The target is the UPF0235 protein PAM7971_00148 from Rhodobacterales: MSNTALSDKDKLQADLRAAVQENTVHVRVTPKASRNAVLMQDGAVRVYVTCVPENGKATKEVVKLLAKTLGVSKSQIALLRGAISRDKVFQITGL

The starting nanobody, numbered sequentially along its chain: QVQLVESGGGLVQAGGSLRLSCAASGSTSRIDLMGWYRQAPGKQRELVAAINSNGRTEYGDFVKGRFTISRGNAKNTVYLQMNSLSVEDTAVYYCAALRRLNENRWQVYWGQGTQVTVSS

Nothing here is measured by experiment; structures and binding effects alike are computational predictions.

What does N104→R + Q107→K, both in CDR3, do to recognition of the target? Predicted recognition improves. N104 only grazes target T24 and H26, whereas the longer arginine hydrogen-bonds to the backbone of target D42 and rests against G43 and A44. Q107 has no steady partner, but lysine forms a salt bridge with target E22. Binder D61 loses its hydrogen bond to target G56. Either mutation could be responsible, and both enter the running best.

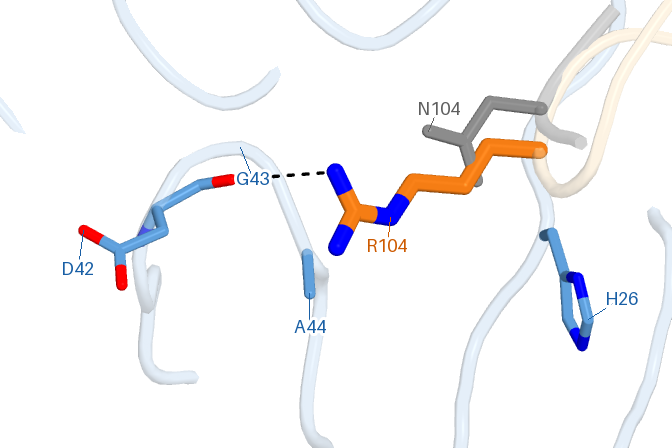
N104→R, with the old side chain gray, the new one orange, and target H26, D42, G43 and A44 blue. The close-ups each come from a single predicted structure, whose polar contacts are dashed; only those that persist from model to model count as bonds in the text.

Is E58→D in CDR2 worth making? Probably not; binding is predicted to fall sharply. Glutamate lies against target R81 and hydrogen-bonds to the backbone of G82 and A83. Aspartate keeps the charge and those bonds, but leans on A83 instead of R81. The extra methylene of glutamate appears to provide useful reach.

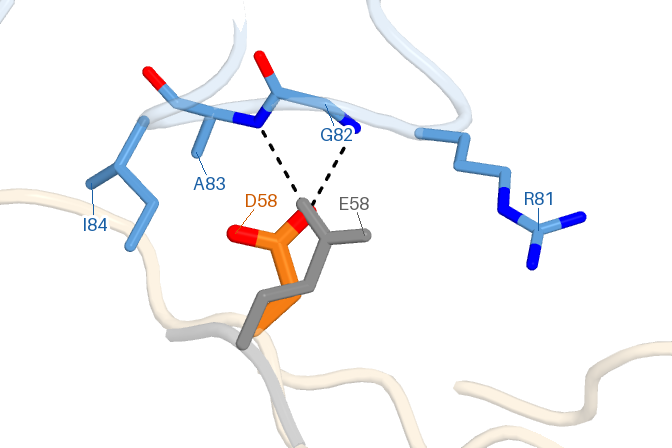
E58→D beside target R81, G82, A83 and I84.

Does R56→V + W106→F push affinity up or down? Neither, the prediction suggests, so the running best stands. Position 56 in CDR2 has no steady contact either way. In CDR3, phenylalanine keeps the backbone hydrogen bond to target T24 and the contact with V89, but gives up tryptophan's packing against T24 and R81. Target R81 now pairs with binder D32, though it also sits near the like charge of binder R100. Gains and losses may cancel.

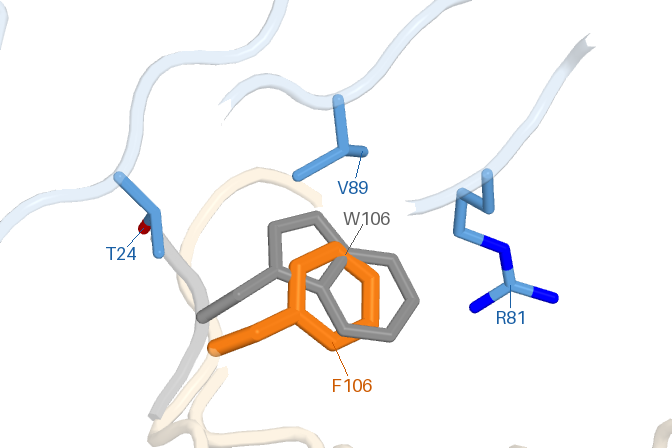
W106→F beside target T24, R81 and V89.

Is the K107→Y variant stronger or weaker than the running best? Weaker, by prediction. Tyrosine still touches target E22 but has no positive charge for a salt bridge, a likely reason for the decline. Elsewhere, binder D61 and W110 gain hydrogen bonds to target G56 and Q91 respectively, while binder E58 loses its bond to target A83.

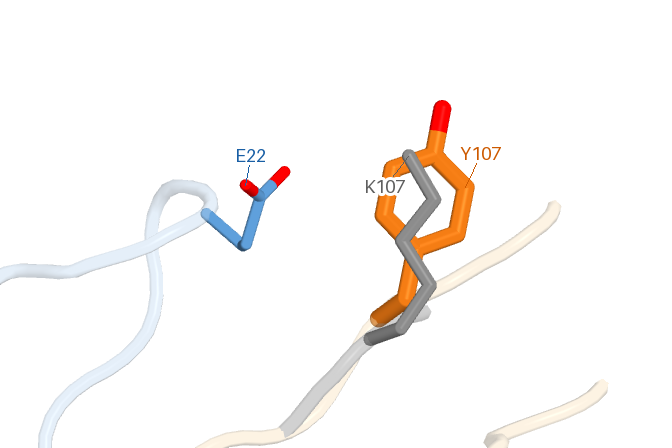
K107→Y beside target E22.

Would E58→H + W106→Y make binding worse or better? Much worse in the model. At stake are E58's hold on target R81, G82 and A83, and W106's contacts with target T24, R81 and V89. The variant cannot be placed reliably on the target, so its contacts offer no explanation and neither mutation can be singled out.

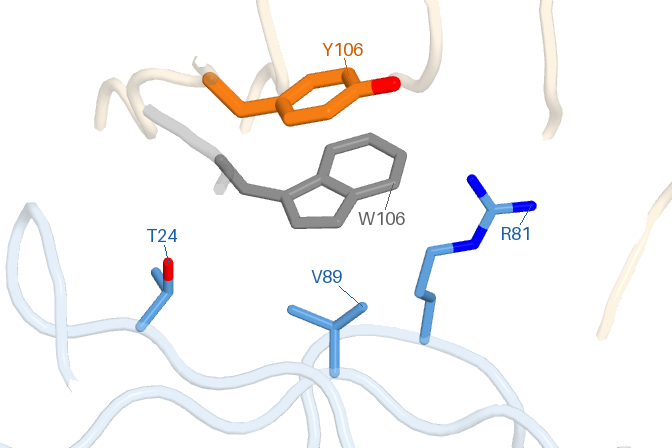
W106→Y laid onto the earlier design's pose, with target T24, R81 and V89.

How does N52→W + R105→Y affect recognition? It is predicted to suffer. N52 in CDR2 has no steady partner, while tryptophan reaches target R81, and binder L33 loses its own contact there. In CDR3, position 105 rests against target Q21 as either residue. The bulky tryptophan may displace a useful contact, though this round does not isolate it.

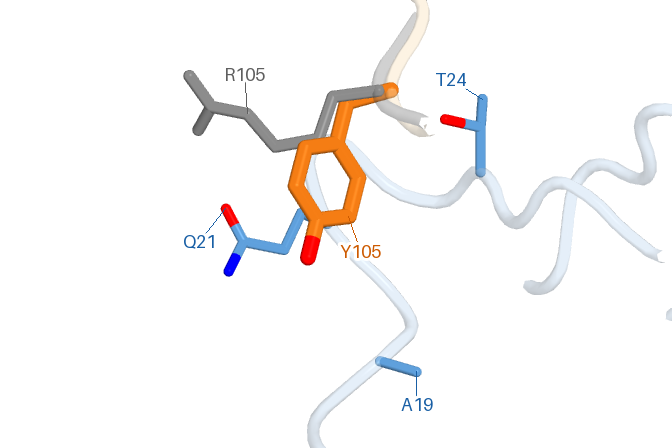
R105→Y beside target A19, Q21 and T24.

Is there anything to gain from L98→S + R104→G in CDR3? Probably not; a large loss of binding is predicted. L98 offers a hydrophobic surface to target L80, and R104 reaches target D42, G43 and A44. Small, polar serine and glycine, which lacks a side chain, seem poor substitutes, but there is no dependable bound structure to check this against.

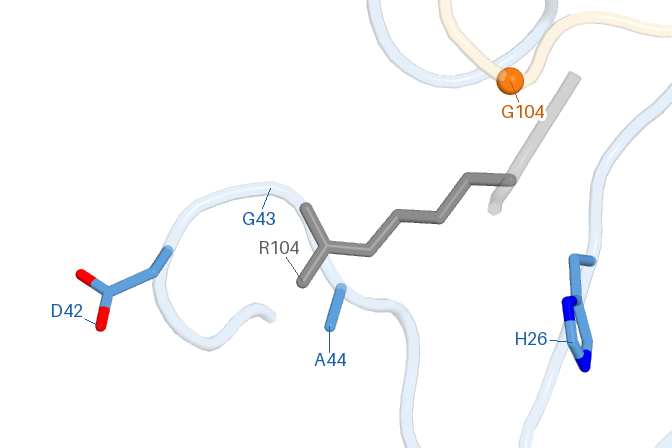
R104→G laid onto the earlier design's pose, with target H26, D42, G43 and A44.

Which way does E103→P + W106→T move affinity? Up, the prediction says. In CDR3, E103 only brushes target H26, whereas the proline backbone hydrogen-bonds to it. Threonine sheds tryptophan's packing, keeps the backbone bond to target T24 and also bonds to H26. Target R81 gains a salt bridge with binder D32 and contact with binder L98, which leaves target L80, although binder R100 brings a like charge close. Both mutations are carried forward.

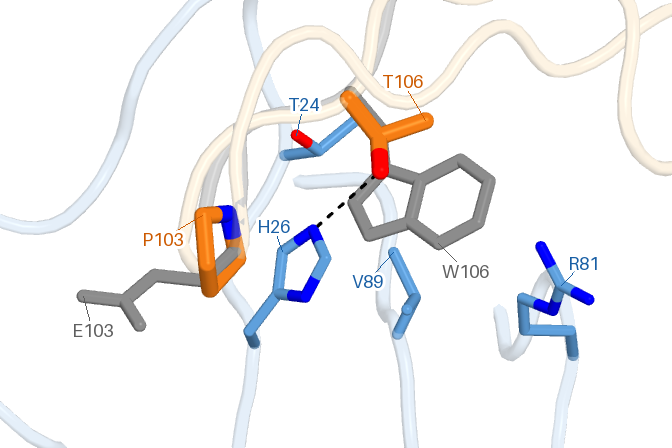
E103→P + W106→T beside target T24, H26, R81 and V89.

Does E58→Y + T106→H give a stronger or weaker binder than the running best? A far weaker one, as computed. Rings replace both the glutamate that bonds to target G82 and A83 and the threonine that bonds to target T24 and H26. No trustworthy pose emerges, so the cause stays open, though every round that alters E58 has fared badly.

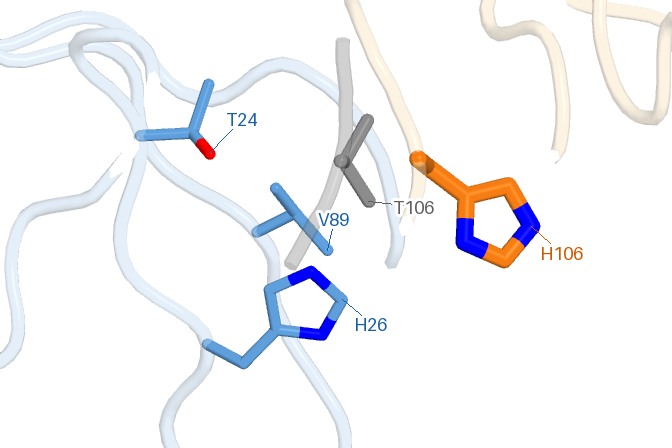
T106→H laid onto the earlier design's pose, with target T24, H26 and V89.

Suppose CDR1 carries D32→F + L33→S: is binding better or worse? It is predicted to be far worse. Phenylalanine forfeits the salt bridge with target R81 and finds no steady partner, while serine scarcely reaches the arginine that leucine lay against. Binder A50 gains contact with R81 and binder E58 forms a salt bridge to it, but binder L98 lets go, and framework Q44 loses its bond to target I77. The rearrangement apparently cannot replace what CDR1 supplied.

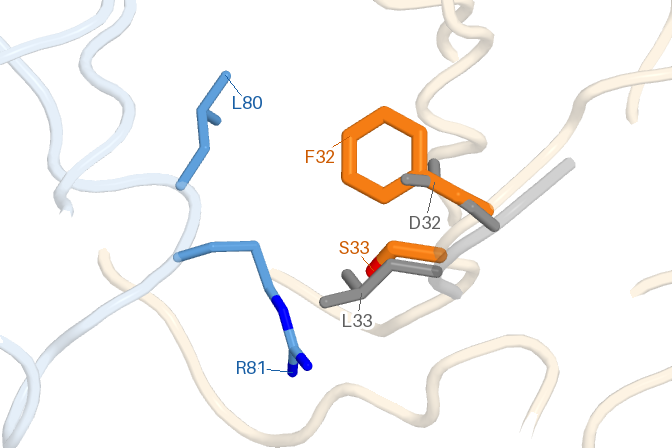
D32→F + L33→S beside target L80 and R81.

What becomes of recognition with P103→V + T106→H? It declines in the prediction. Histidine preserves the hydrogen bonds to target T24 and H26, and binder L98 regains target L80, but valine loses proline's backbone bond to H26. That loss may matter, although histidine's greater bulk could also contribute.

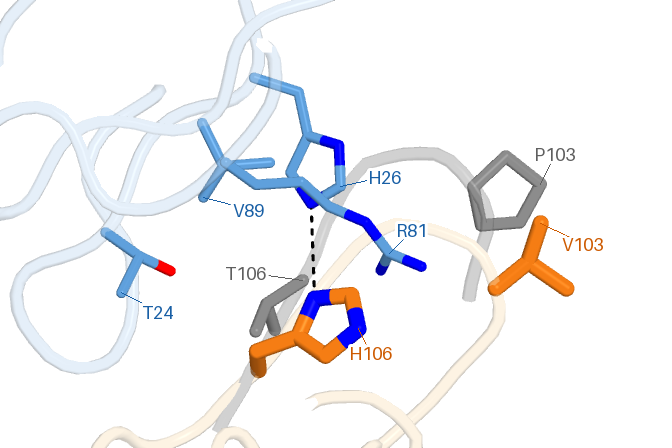
P103→V + T106→H beside target T24, H26, R81 and V89.

Is L33→D + P103→K worth having? Not for binding; little change is expected, and the running best stays. Lysine retains the backbone bond to target H26, so that bond does not require proline. Aspartate trades leucine's packing on target R81 for a salt bridge. Binder E58 also pairs with R81 and binder A50 touches it, but binder D32 loses its bridge. The arginine seems to exchange partners without net benefit.

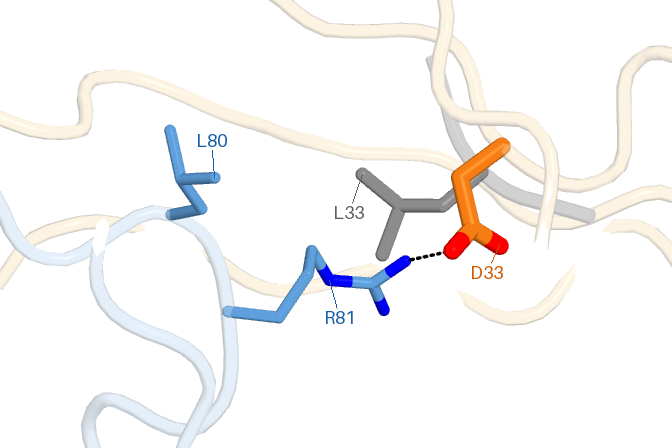
L33→D beside target L80 and R81.

Does R56→V alone send affinity up or down? Steeply down, by prediction. The contacts do not explain it: this CDR2 arginine has no steady target partner, and the variant has no reliable placement. The same mutation was tolerated alongside W106→F in an earlier design, so its effect may depend on the surrounding sequence.

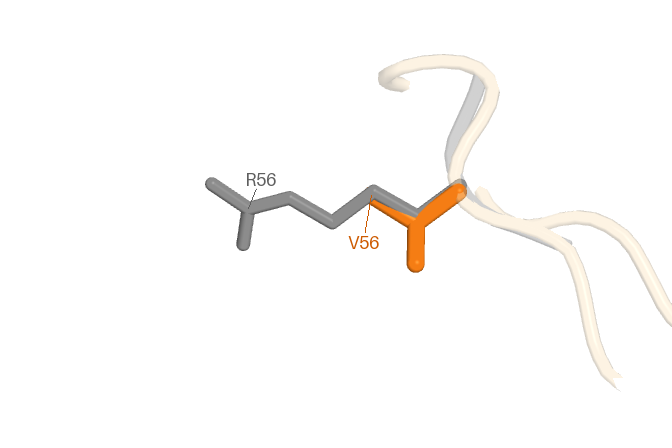
R56→V laid onto the earlier design's pose, with no target residue near enough to draw.

Is the T106→W reversal stronger or weaker than the running best? Weaker in the model. Tryptophan again lies against target T24, R81 and V89, yet binder positions 103 and 106 lose their bonds to target H26, and binder D32 and L98 lose target R81. This round isolates position 106. Threonine probably helps by bonding to H26 while being small enough to leave room around R81.

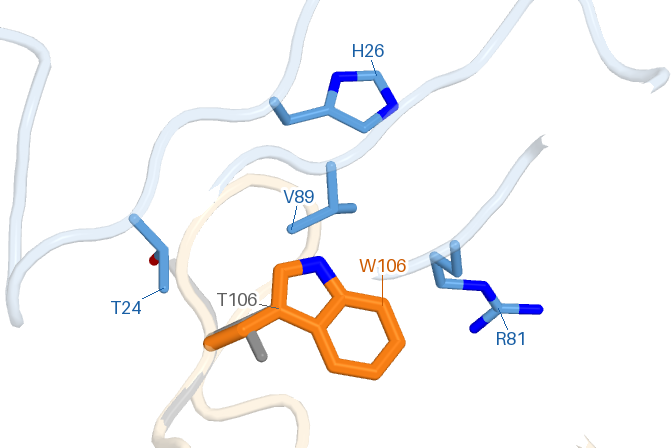
T106→W beside target T24, H26, R81 and V89.

Would L98→V + R104→K leave binding worse or better? Far worse, as predicted. Both mutations preserve chemical character but shorten the reach, of L98 toward target R81 and of R104 toward target A44. Reach may matter, but without a credible pose neither the cause nor the responsible mutation can be identified.

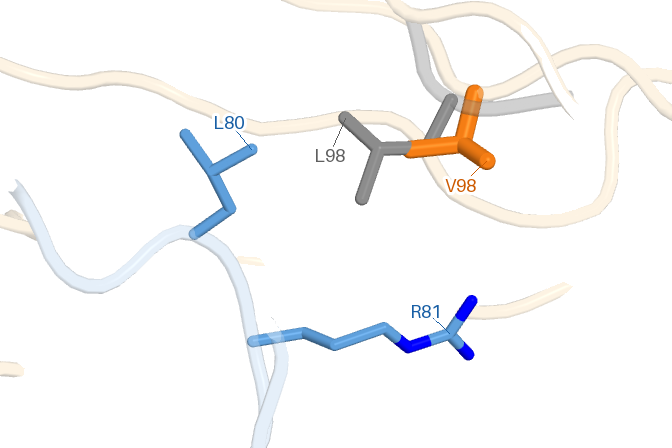
L98→V laid onto the earlier design's pose, with target L80 and R81.

What effect does N52→D in CDR2 have on recognition? It is predicted to improve, and the mutation joins the running best. Both side chains only skim target R81, so direct contacts do not explain the gain. A plausible inference is that aspartate adds longer-range attraction to the arginine without adding bulk.

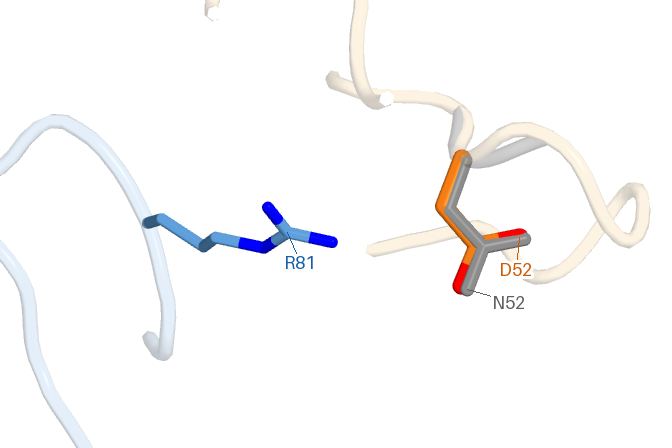
N52→D beside target R81.

Is D52→L + V108→I a worthwhile exchange? Probably not; predicted binding falls. Leucine settles against target R81 but removes the negative charge, while position 108 in CDR3 touches target L80 either way. Binder E58 and L98 lose their packing on R81, and binder R104 slips off target A44. As with tryptophan at 52, added bulk may disturb the neighbours, though neither substitution is tested alone.

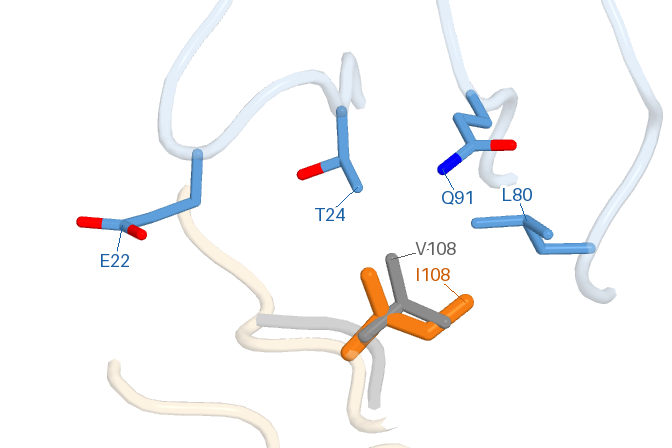
V108→I beside target E22, T24, L80 and Q91.

Does D32→I + P103→W raise or lower affinity? It lowers predicted affinity greatly. Isoleucine cannot keep the salt bridge with target R81, and tryptophan loses the backbone bond to target H26. Binder D52 takes up a bridge to R81, but binder L98 loses contact there and binder R104 releases target D42 and A44. Either mutation, or both, could be responsible.

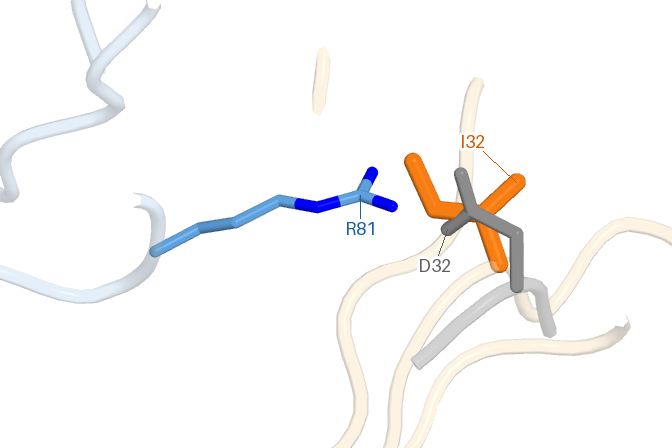
D32→I beside target R81.

The overall best carries N52→D + E103→P + N104→R + W106→T + Q107→K. Its interface is confidently modelled, and it is predicted to bind far better than the start.

Its sequence: QVQLVESGGGLVQAGGSLRLSCAASGSTSRIDLMGWYRQAPGKQRELVAAIDSNGRTEYGDFVKGRFTISRGNAKNTVYLQMNSLSVEDTAVYYCAALRRLNPRRTKVYWGQGTQVTVSS

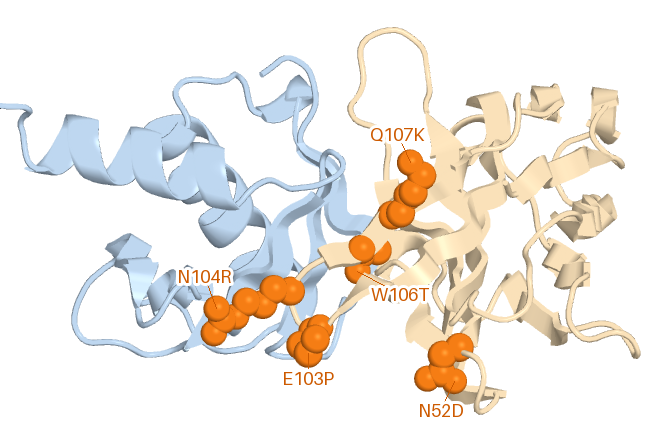
The whole final complex, with the target pale blue, the binder pale orange and side chains that differ from the start as orange spheres.

So what does this target want from a binder? Around target R81, the predictions favor acidic and aliphatic side chains: binder D32 for a salt bridge, D52 for nearby negative charge, and L33 and L98 for packing. They favor glutamate at binder position 58, long enough to lie against R81 while bonding to the backbone of target G82 and A83.

In CDR3, they favor small, polar threonine at 106, bonding to target T24 and H26, and a residue at 103, such as proline, whose backbone also meets H26. Positive side chains suit binder 107, opposite target E22, and binder 104, where arginine reaches the backbone of target D42. Binder Y37, V108 and W110 cover hydrophobic target L80, while binder Q44 and D61 bond to the target backbone, though none of these is varied alone.

The predictions argue against shortening E58 or restoring tryptophan at 106 and, less directly, against hydrophobic replacements at 32, 52 and 103 or smaller residues at 98 and 104. They also favor keeping binder R56, since a residue with no steady target contact is not necessarily free to change.